How does a small helical protein hold on to a surface where oily side chains lie right beside charged ones? Covering the first kind is usually rewarding, while taking water away from the second carries a cost. That was the problem posed by this site on the polyhydroxyalkanoic acid synthase of Dyella monticola.

The target sequence, possibly a single domain of the protein, was: MPSIDIRRPHQLSSAEAHAVIDKVAARMREKFDVQTQWQNEALTFQRPGINGKIAINSDEIHVSAQLGMLLSPLKSMIEQEIRRKLDEHFG

The starting design, a minibinder of 86 residues, was: SAEDRRKIRIVLAVNRANLRRIRRKYAGNGSPGGRRRQIEELLLAIEDAEIAIKLFVPDEARSTPAYLAAMAELERQRRRVEALMQ

In silico complex, binder last:
Amino acid sequence: MPSIDIRRPHQLSSAEAHAVIDKVAARMREKFDVQTQWQNEALTFQRPGINGKIAINSDEIHVSAQLGMLLSPLKSMIEQEIRRKLDEHFG
Amino acid sequence: SAEDRRKIRIVLAVNRANLRRIRRKYAGNGSPGGRRRQIEELLLAIEDAEIAIKLFVPDEARSTPAYLAAMAELERQRRRVEALMQ
């Protein structure tokens, strides 16, 4: 099963990072019809074909996800877009 | 933009390849359970393509001819698959 595993440094406080990820989660729910939940310092998200989480660590954001077979050919494009979004929000 | 159009073309190419692969996977399975699973997989493939396009194409580009044509193609695919459910 192909997987996404991206780590990106950040210099925000925990509260600031949490607020950014809340905004991202709202956008994900609106655009992609996914379910999201906070579990401690990680936002989990689920829909058919993709499950994952965005974890806030003290100095990095860790995005991990499992892709179903139908999205696997797009893995590198999805990774690139995730990195671009992280740069927009945490740059 | 040209980059948005390129990403759409790639997603649609992957989508068409996924539909062909699913049809081959079930080609020798004419049972009602096989047909039901085939239909479910086809619909998921179409939904995944829609999600990928929405991920890659920014909101301001969603009124462009390329985006609208892509969504129309996915809708035609969906209608064809749903017709198999009768």

Nothing here rests on a binding measurement, as every structure and every effect was computed.

In the starting model, the binder's first helix lay along the target's Leu70, Pro73, Leu74 and Met77. Its second helix reached the target's Phe32, Arg47, Leu71 and Ile78, and its third faced the target's Arg27 and Lys31. Each mutant was made from, and compared with, the best design so far, which we will call the template.

V14I, in the first helix, was predicted to impair binding. Valine rested against the target's Pro73 and Leu74, and isoleucine touched the same pair. The extra carbon found no new partner, which suggested that there was little space to fill.

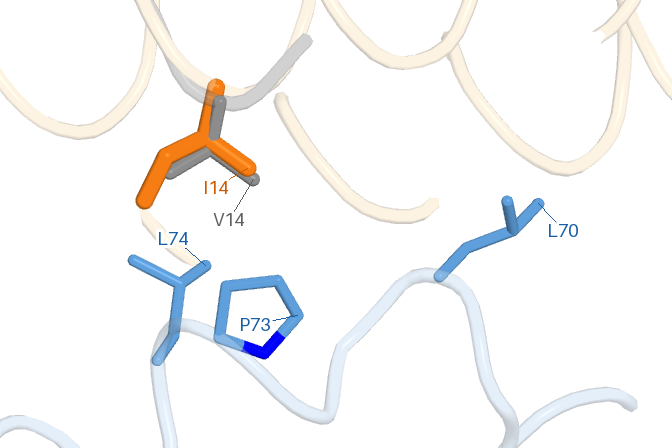
V14I beside the target's Leu70, Pro73 and Leu74, with the old side chain in gray, the new one in orange and target residues in blue. Throughout, dashed lines are the polar contacts of just the one model drawn; only those that persist from model to model count as bonds in the text.

E47D, in the second helix, left predicted affinity about the same. Glutamate formed a salt bridge with the target's Arg47, which the shorter aspartate hardly reached. That bridge apparently contributed little, and the template kept its glutamate.

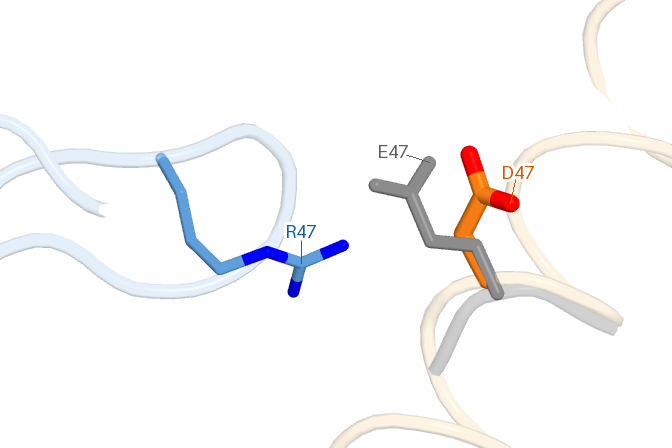
E47D and the target's Arg47.

N18D was disfavored by the calculation. The binder's Asn18 lay against the target's Leu70 and hydrogen-bonded to its backbone. Aspartate preserved the packing but lost the bond, probably because a carboxylate cannot donate a hydrogen as an amide can.

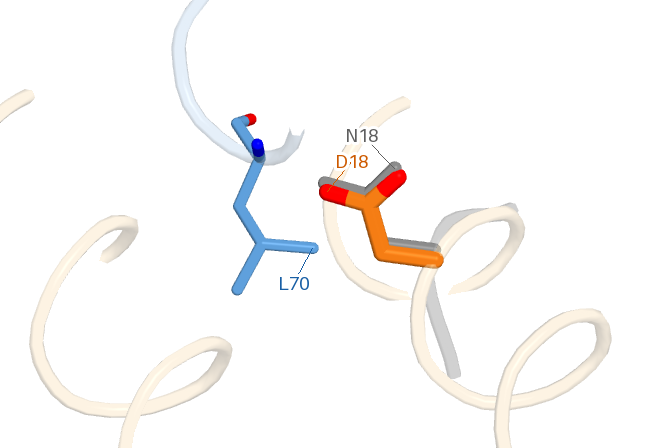
N18D and the target's Leu70.

V14F was predicted to destabilize the complex severely. The ring still met the target's Pro73 and Leu74, but the binder's Asn18 lost its hydrogen bond, and its Lys7 lost a salt bridge to the target's Glu81. As with isoleucine, added bulk seemed unwelcome, here perhaps enough to shift the helix.

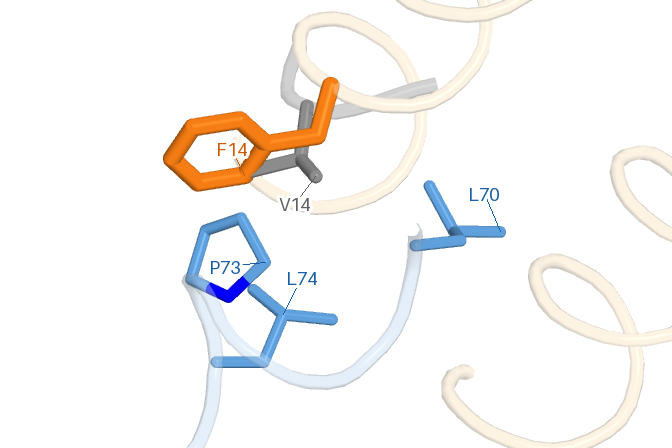
V14F with the target's Leu70, Pro73 and Leu74.

R16Q and L55F together were predicted to improve binding. Position 16 made no lasting target contact in either form. At position 55, in the second helix, phenylalanine retained leucine's contacts with the target's Phe32, Ile78 and Glu81, and added packing and a backbone hydrogen bond to Lys85. The broad ring was the likelier contributor, although neither replacement was tested alone. Both entered the template.

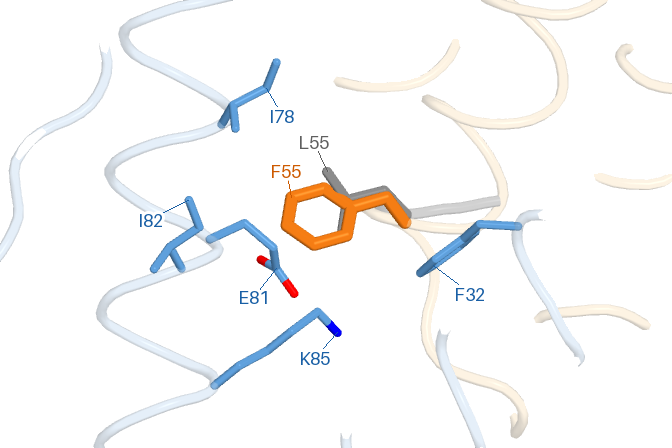
L55F among the target's Phe32, Ile78, Glu81, Ile82 and Lys85.

With I22W, predicted affinity was lower. This first-helix isoleucine only grazed the target's Leu70, whereas tryptophan packed against it. More contact brought no benefit, and the contacts did not explain the loss.

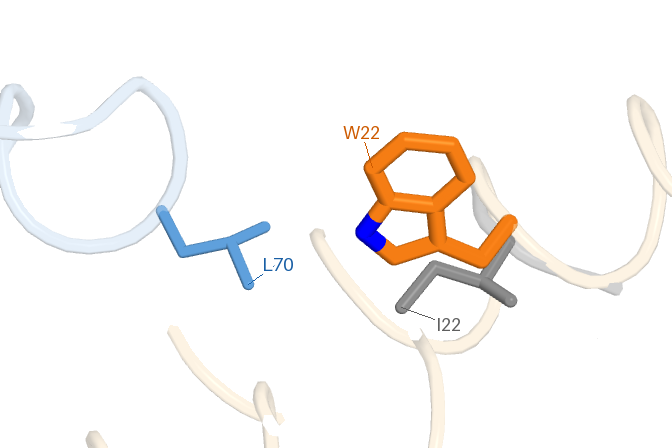
I22W and the target's Leu70.

K7M with I10F was strongly disfavored by the calculation. Both first-helix positions stayed on the target's Met77, but methionine could not keep lysine's salt bridge to Glu81. The new phenylalanine reached the target's Leu74, while the binder's Val11 lost touch with it. Either the missing charge or the rearranged packing could have been responsible.

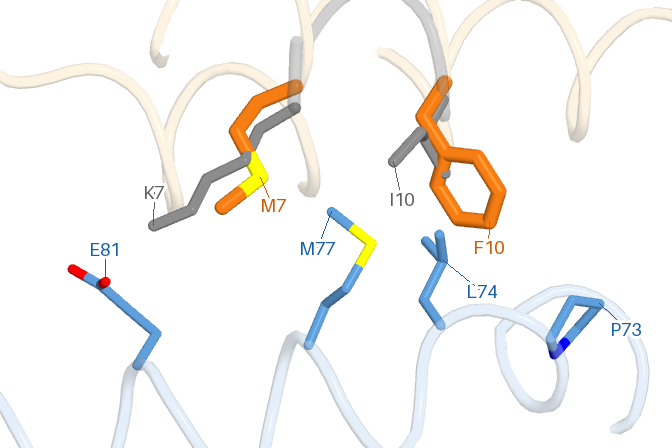
K7M and I10F with the target's Pro73, Leu74, Met77 and Glu81.

R62E, in the third helix, was predicted to stabilize the complex. Arginine had held a positive charge close to the target's Lys31, and glutamate formed a salt bridge with it. Turning repulsion into attraction was the natural explanation, perhaps helped by new packing of the binder's Leu44 and Lys54 against the target's Pro48 and Lys31, respectively. This mutant became the template.

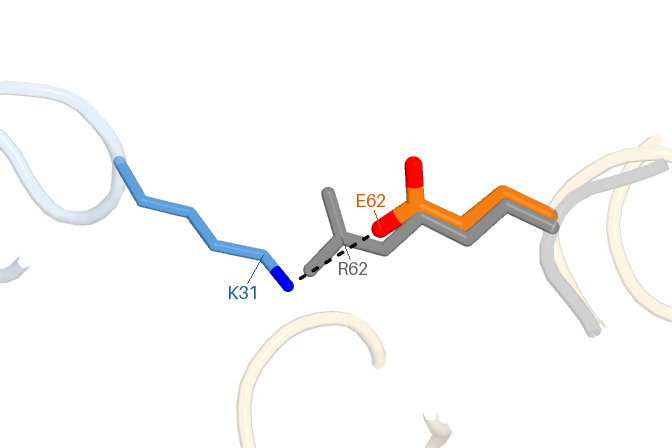
R62E and the target's Lys31.

For V14G with F55Y, predicted affinity was much lower. Glycine gave up nearly all of valine's contact with the target's Pro73 and Leu74, and it also tends to weaken helices. Tyrosine held on to the target's Phe32 and Glu81 but lost Ile78 and Lys85. Packing thinned in both places, so the blame could not be divided.

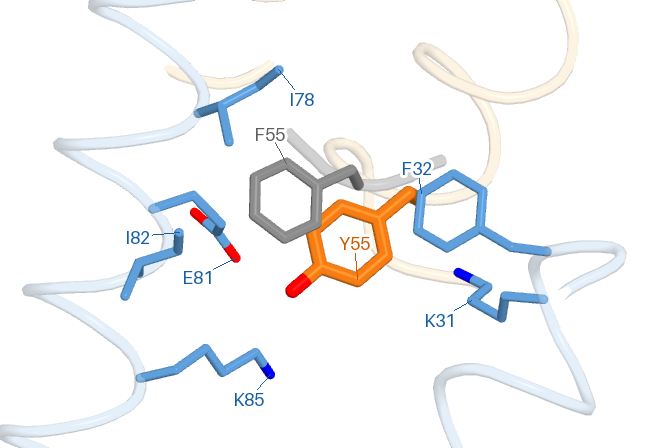
F55Y with the target's Lys31, Phe32, Ile78, Glu81, Ile82 and Lys85.

A52R was predicted to impair binding greatly. The small alanine, on the second helix, only brushed the target's Leu74. With arginine, the binder could not be placed reliably, so there were no new contacts to read. Plausibly, a long, charged side chain had no room beside this nonpolar patch.

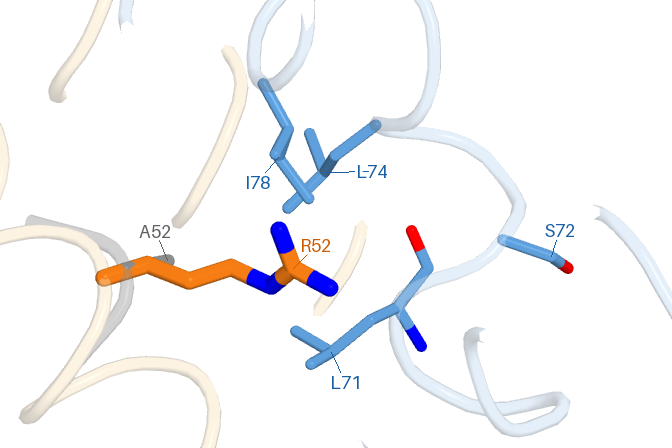
A52R, laid onto the template's pose, with the target's Leu71, Ser72, Leu74 and Ile78.

The pair V11F and K54E was heavily disfavored by the calculation. In the template, Val11 touched the target's Leu74, and Lys54 met the target's Lys31 through packing and a backbone hydrogen bond. The mutant's position on the target was uncertain, and neither replacement could be singled out.

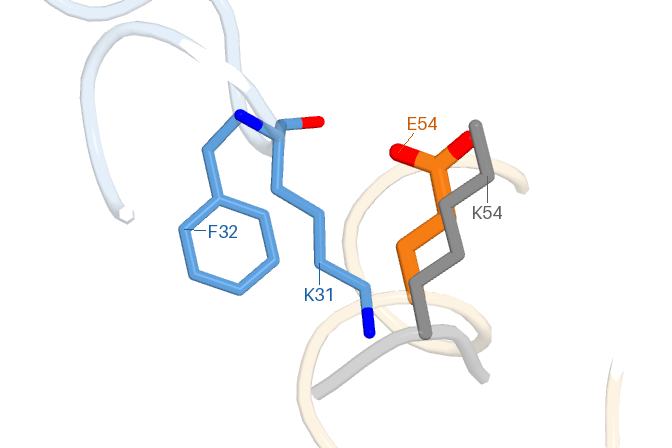
K54E with the target's Lys31 and Phe32.

L44I with F55Y was predicted to destabilize the complex sharply. At position 44, isoleucine kept the target's Leu70 but let go of Pro48. At position 55, tyrosine again lost the target's Ile78, this time while retaining Lys85. Its hydroxyl may have suited that nonpolar spot poorly, though both tyrosine mutants carried a second replacement.

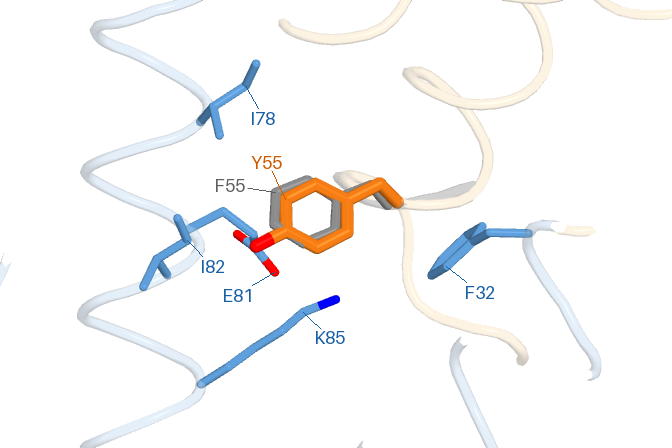
F55Y among the target's Phe32, Ile78, Glu81, Ile82 and Lys85.

D48I with F55H gave a lower predicted affinity. Isoleucine preserved aspartate's packing against the target's Leu70 and Leu71, but not its salt bridge to Arg47. Histidine hydrogen-bonded to the target's Lys85, yet it too lost Ile78. The new polar bonds apparently did not make up for what the pair gave away.

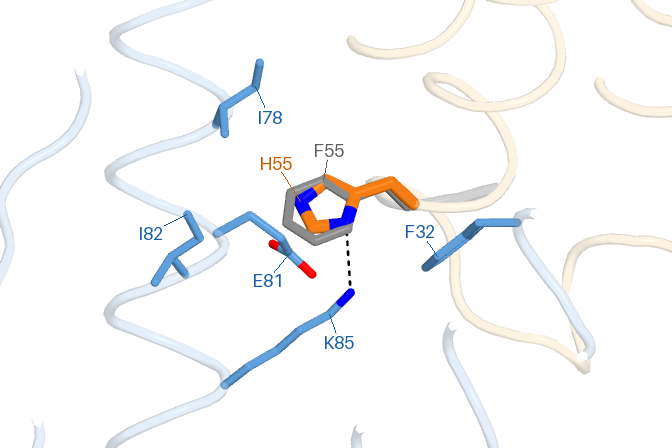
F55H among the target's Phe32, Ile78, Glu81, Ile82 and Lys85.

D59E was essentially neutral in the calculation. The third-helix aspartate formed salt bridges with the target's Arg27 and Lys31, while glutamate scarcely met either. Such bridges may gain little over contact with water. The template retained Asp59.

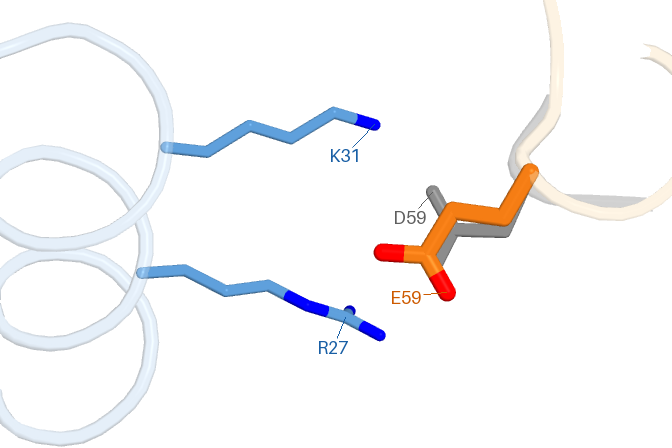
D59E with the target's Arg27 and Lys31.

D48L was predicted to improve binding. Leucine exchanged the salt bridge to the target's Arg47 for packing against that same residue, and it stayed on Leu70 and Leu71. Beside two target leucines, a nonpolar side chain was probably cheaper to bury than a carboxylate. Isoleucine had not packed against Arg47, and its own effect had been obscured by F55H. Leu48 joined the template.

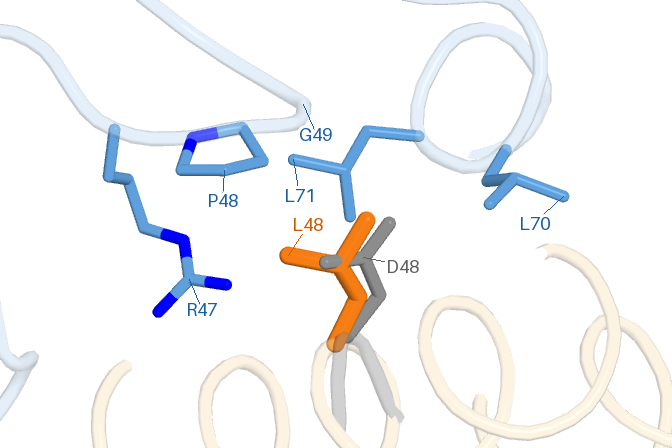
D48L with the target's Arg47, Pro48, Gly49, Leu70 and Leu71.

The calculation disfavored N18K with D59G. Lysine moved the hydrogen bond from the backbone of the target's Leu70 to that of Met69, and also touched Pro73. Glycine abandoned the bridges to the target's Arg27 and Lys31. Since D59E had lost those bridges at little cost, suspicion fell on the lysine or on glycine's flexibility, without settling the matter.

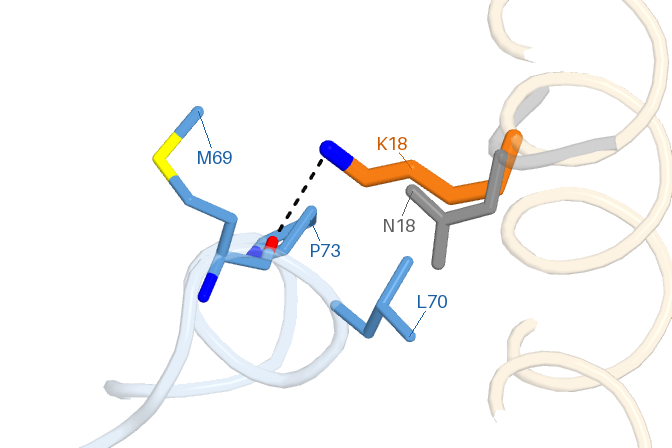
N18K with the target's Met69, Leu70 and Pro73.

F55W was predicted to destabilize the complex. Tryptophan kept the target's Phe32, Glu81 and Lys85 but, like tyrosine and histidine, missed Ile78. The binder's Lys7 also lost its salt bridge. This single replacement supported the idea that the site suited phenylalanine's particular shape.

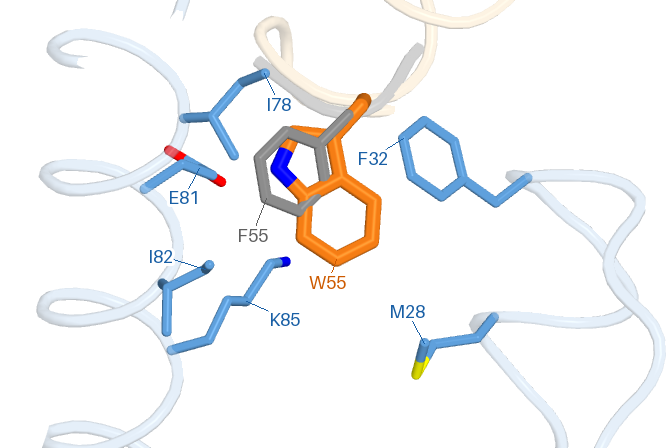
F55W among the target's Met28, Phe32, Ile78, Glu81, Ile82 and Lys85.

With L48F, predicted affinity was lower. The ring remained on the target's Leu70 and Leu71 but traded Arg47 for Gly49 and Ile50, and the binder's Leu44 came away from the target's Pro48. The larger side chain seemed to fit between these loops less well than leucine.

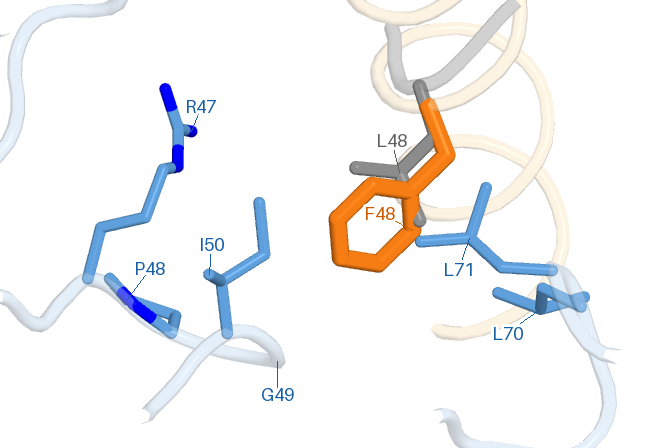
L48F with the target's Arg47, Pro48, Gly49, Ile50, Leu70 and Leu71.

The best design overall therefore carried R16Q, D48L, L55F and R62E. It was strongly favored by the calculation over the starting design, and its interface was predicted with confidence.

Its sequence was: SAEDRRKIRIVLAVNQANLRRIRRKYAGNGSPGGRRRQIEELLLAIELAEIAIKFFVPDEAESTPAYLAAMAELERQRRRVEALMQ

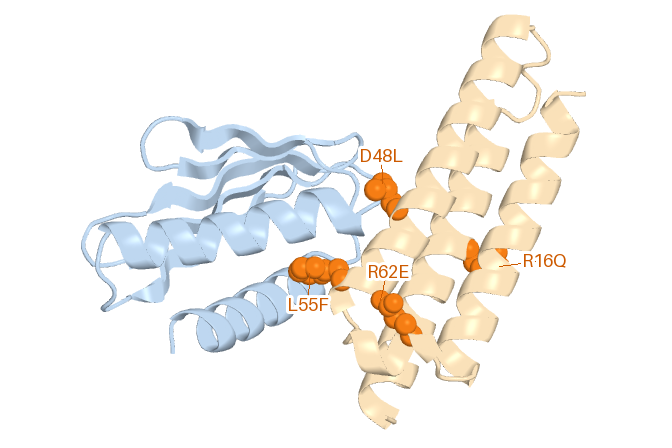
The whole final complex, with the target in pale blue, the binder in pale orange and the side chains that differ from the start as orange spheres.

So what did this target want from a binder? The predictions favored a closely fitted nonpolar center. On the binder's second helix, that meant leucine at position 48, against the target's Arg47, Leu70 and Leu71, and phenylalanine at 55, spanning the target's Phe32, Ile78 and Lys85. The binder's Leu44, Ala45, Ile51 and Phe56 completed that face. On its first helix, Ile10, Val11 and a compact Val14 covered the target's Pro73, Leu74 and Met77, while the binder's Asn18 offered an amide to the backbone of the target's Leu70.

Around the edge, the predictions favored complementary charge, most clearly glutamate at position 62 opposite the target's Lys31. The binder's Lys7 remained paired with the target's Glu81, while the bridges from positions 47 and 59 seemed to matter little. The calculations argued against extra bulk at 14 and 22, aspartate at 18, arginine at 52 or 62, an aspartate or phenylalanine at 48, and rings at 55 that lost touch with the target's Ile78.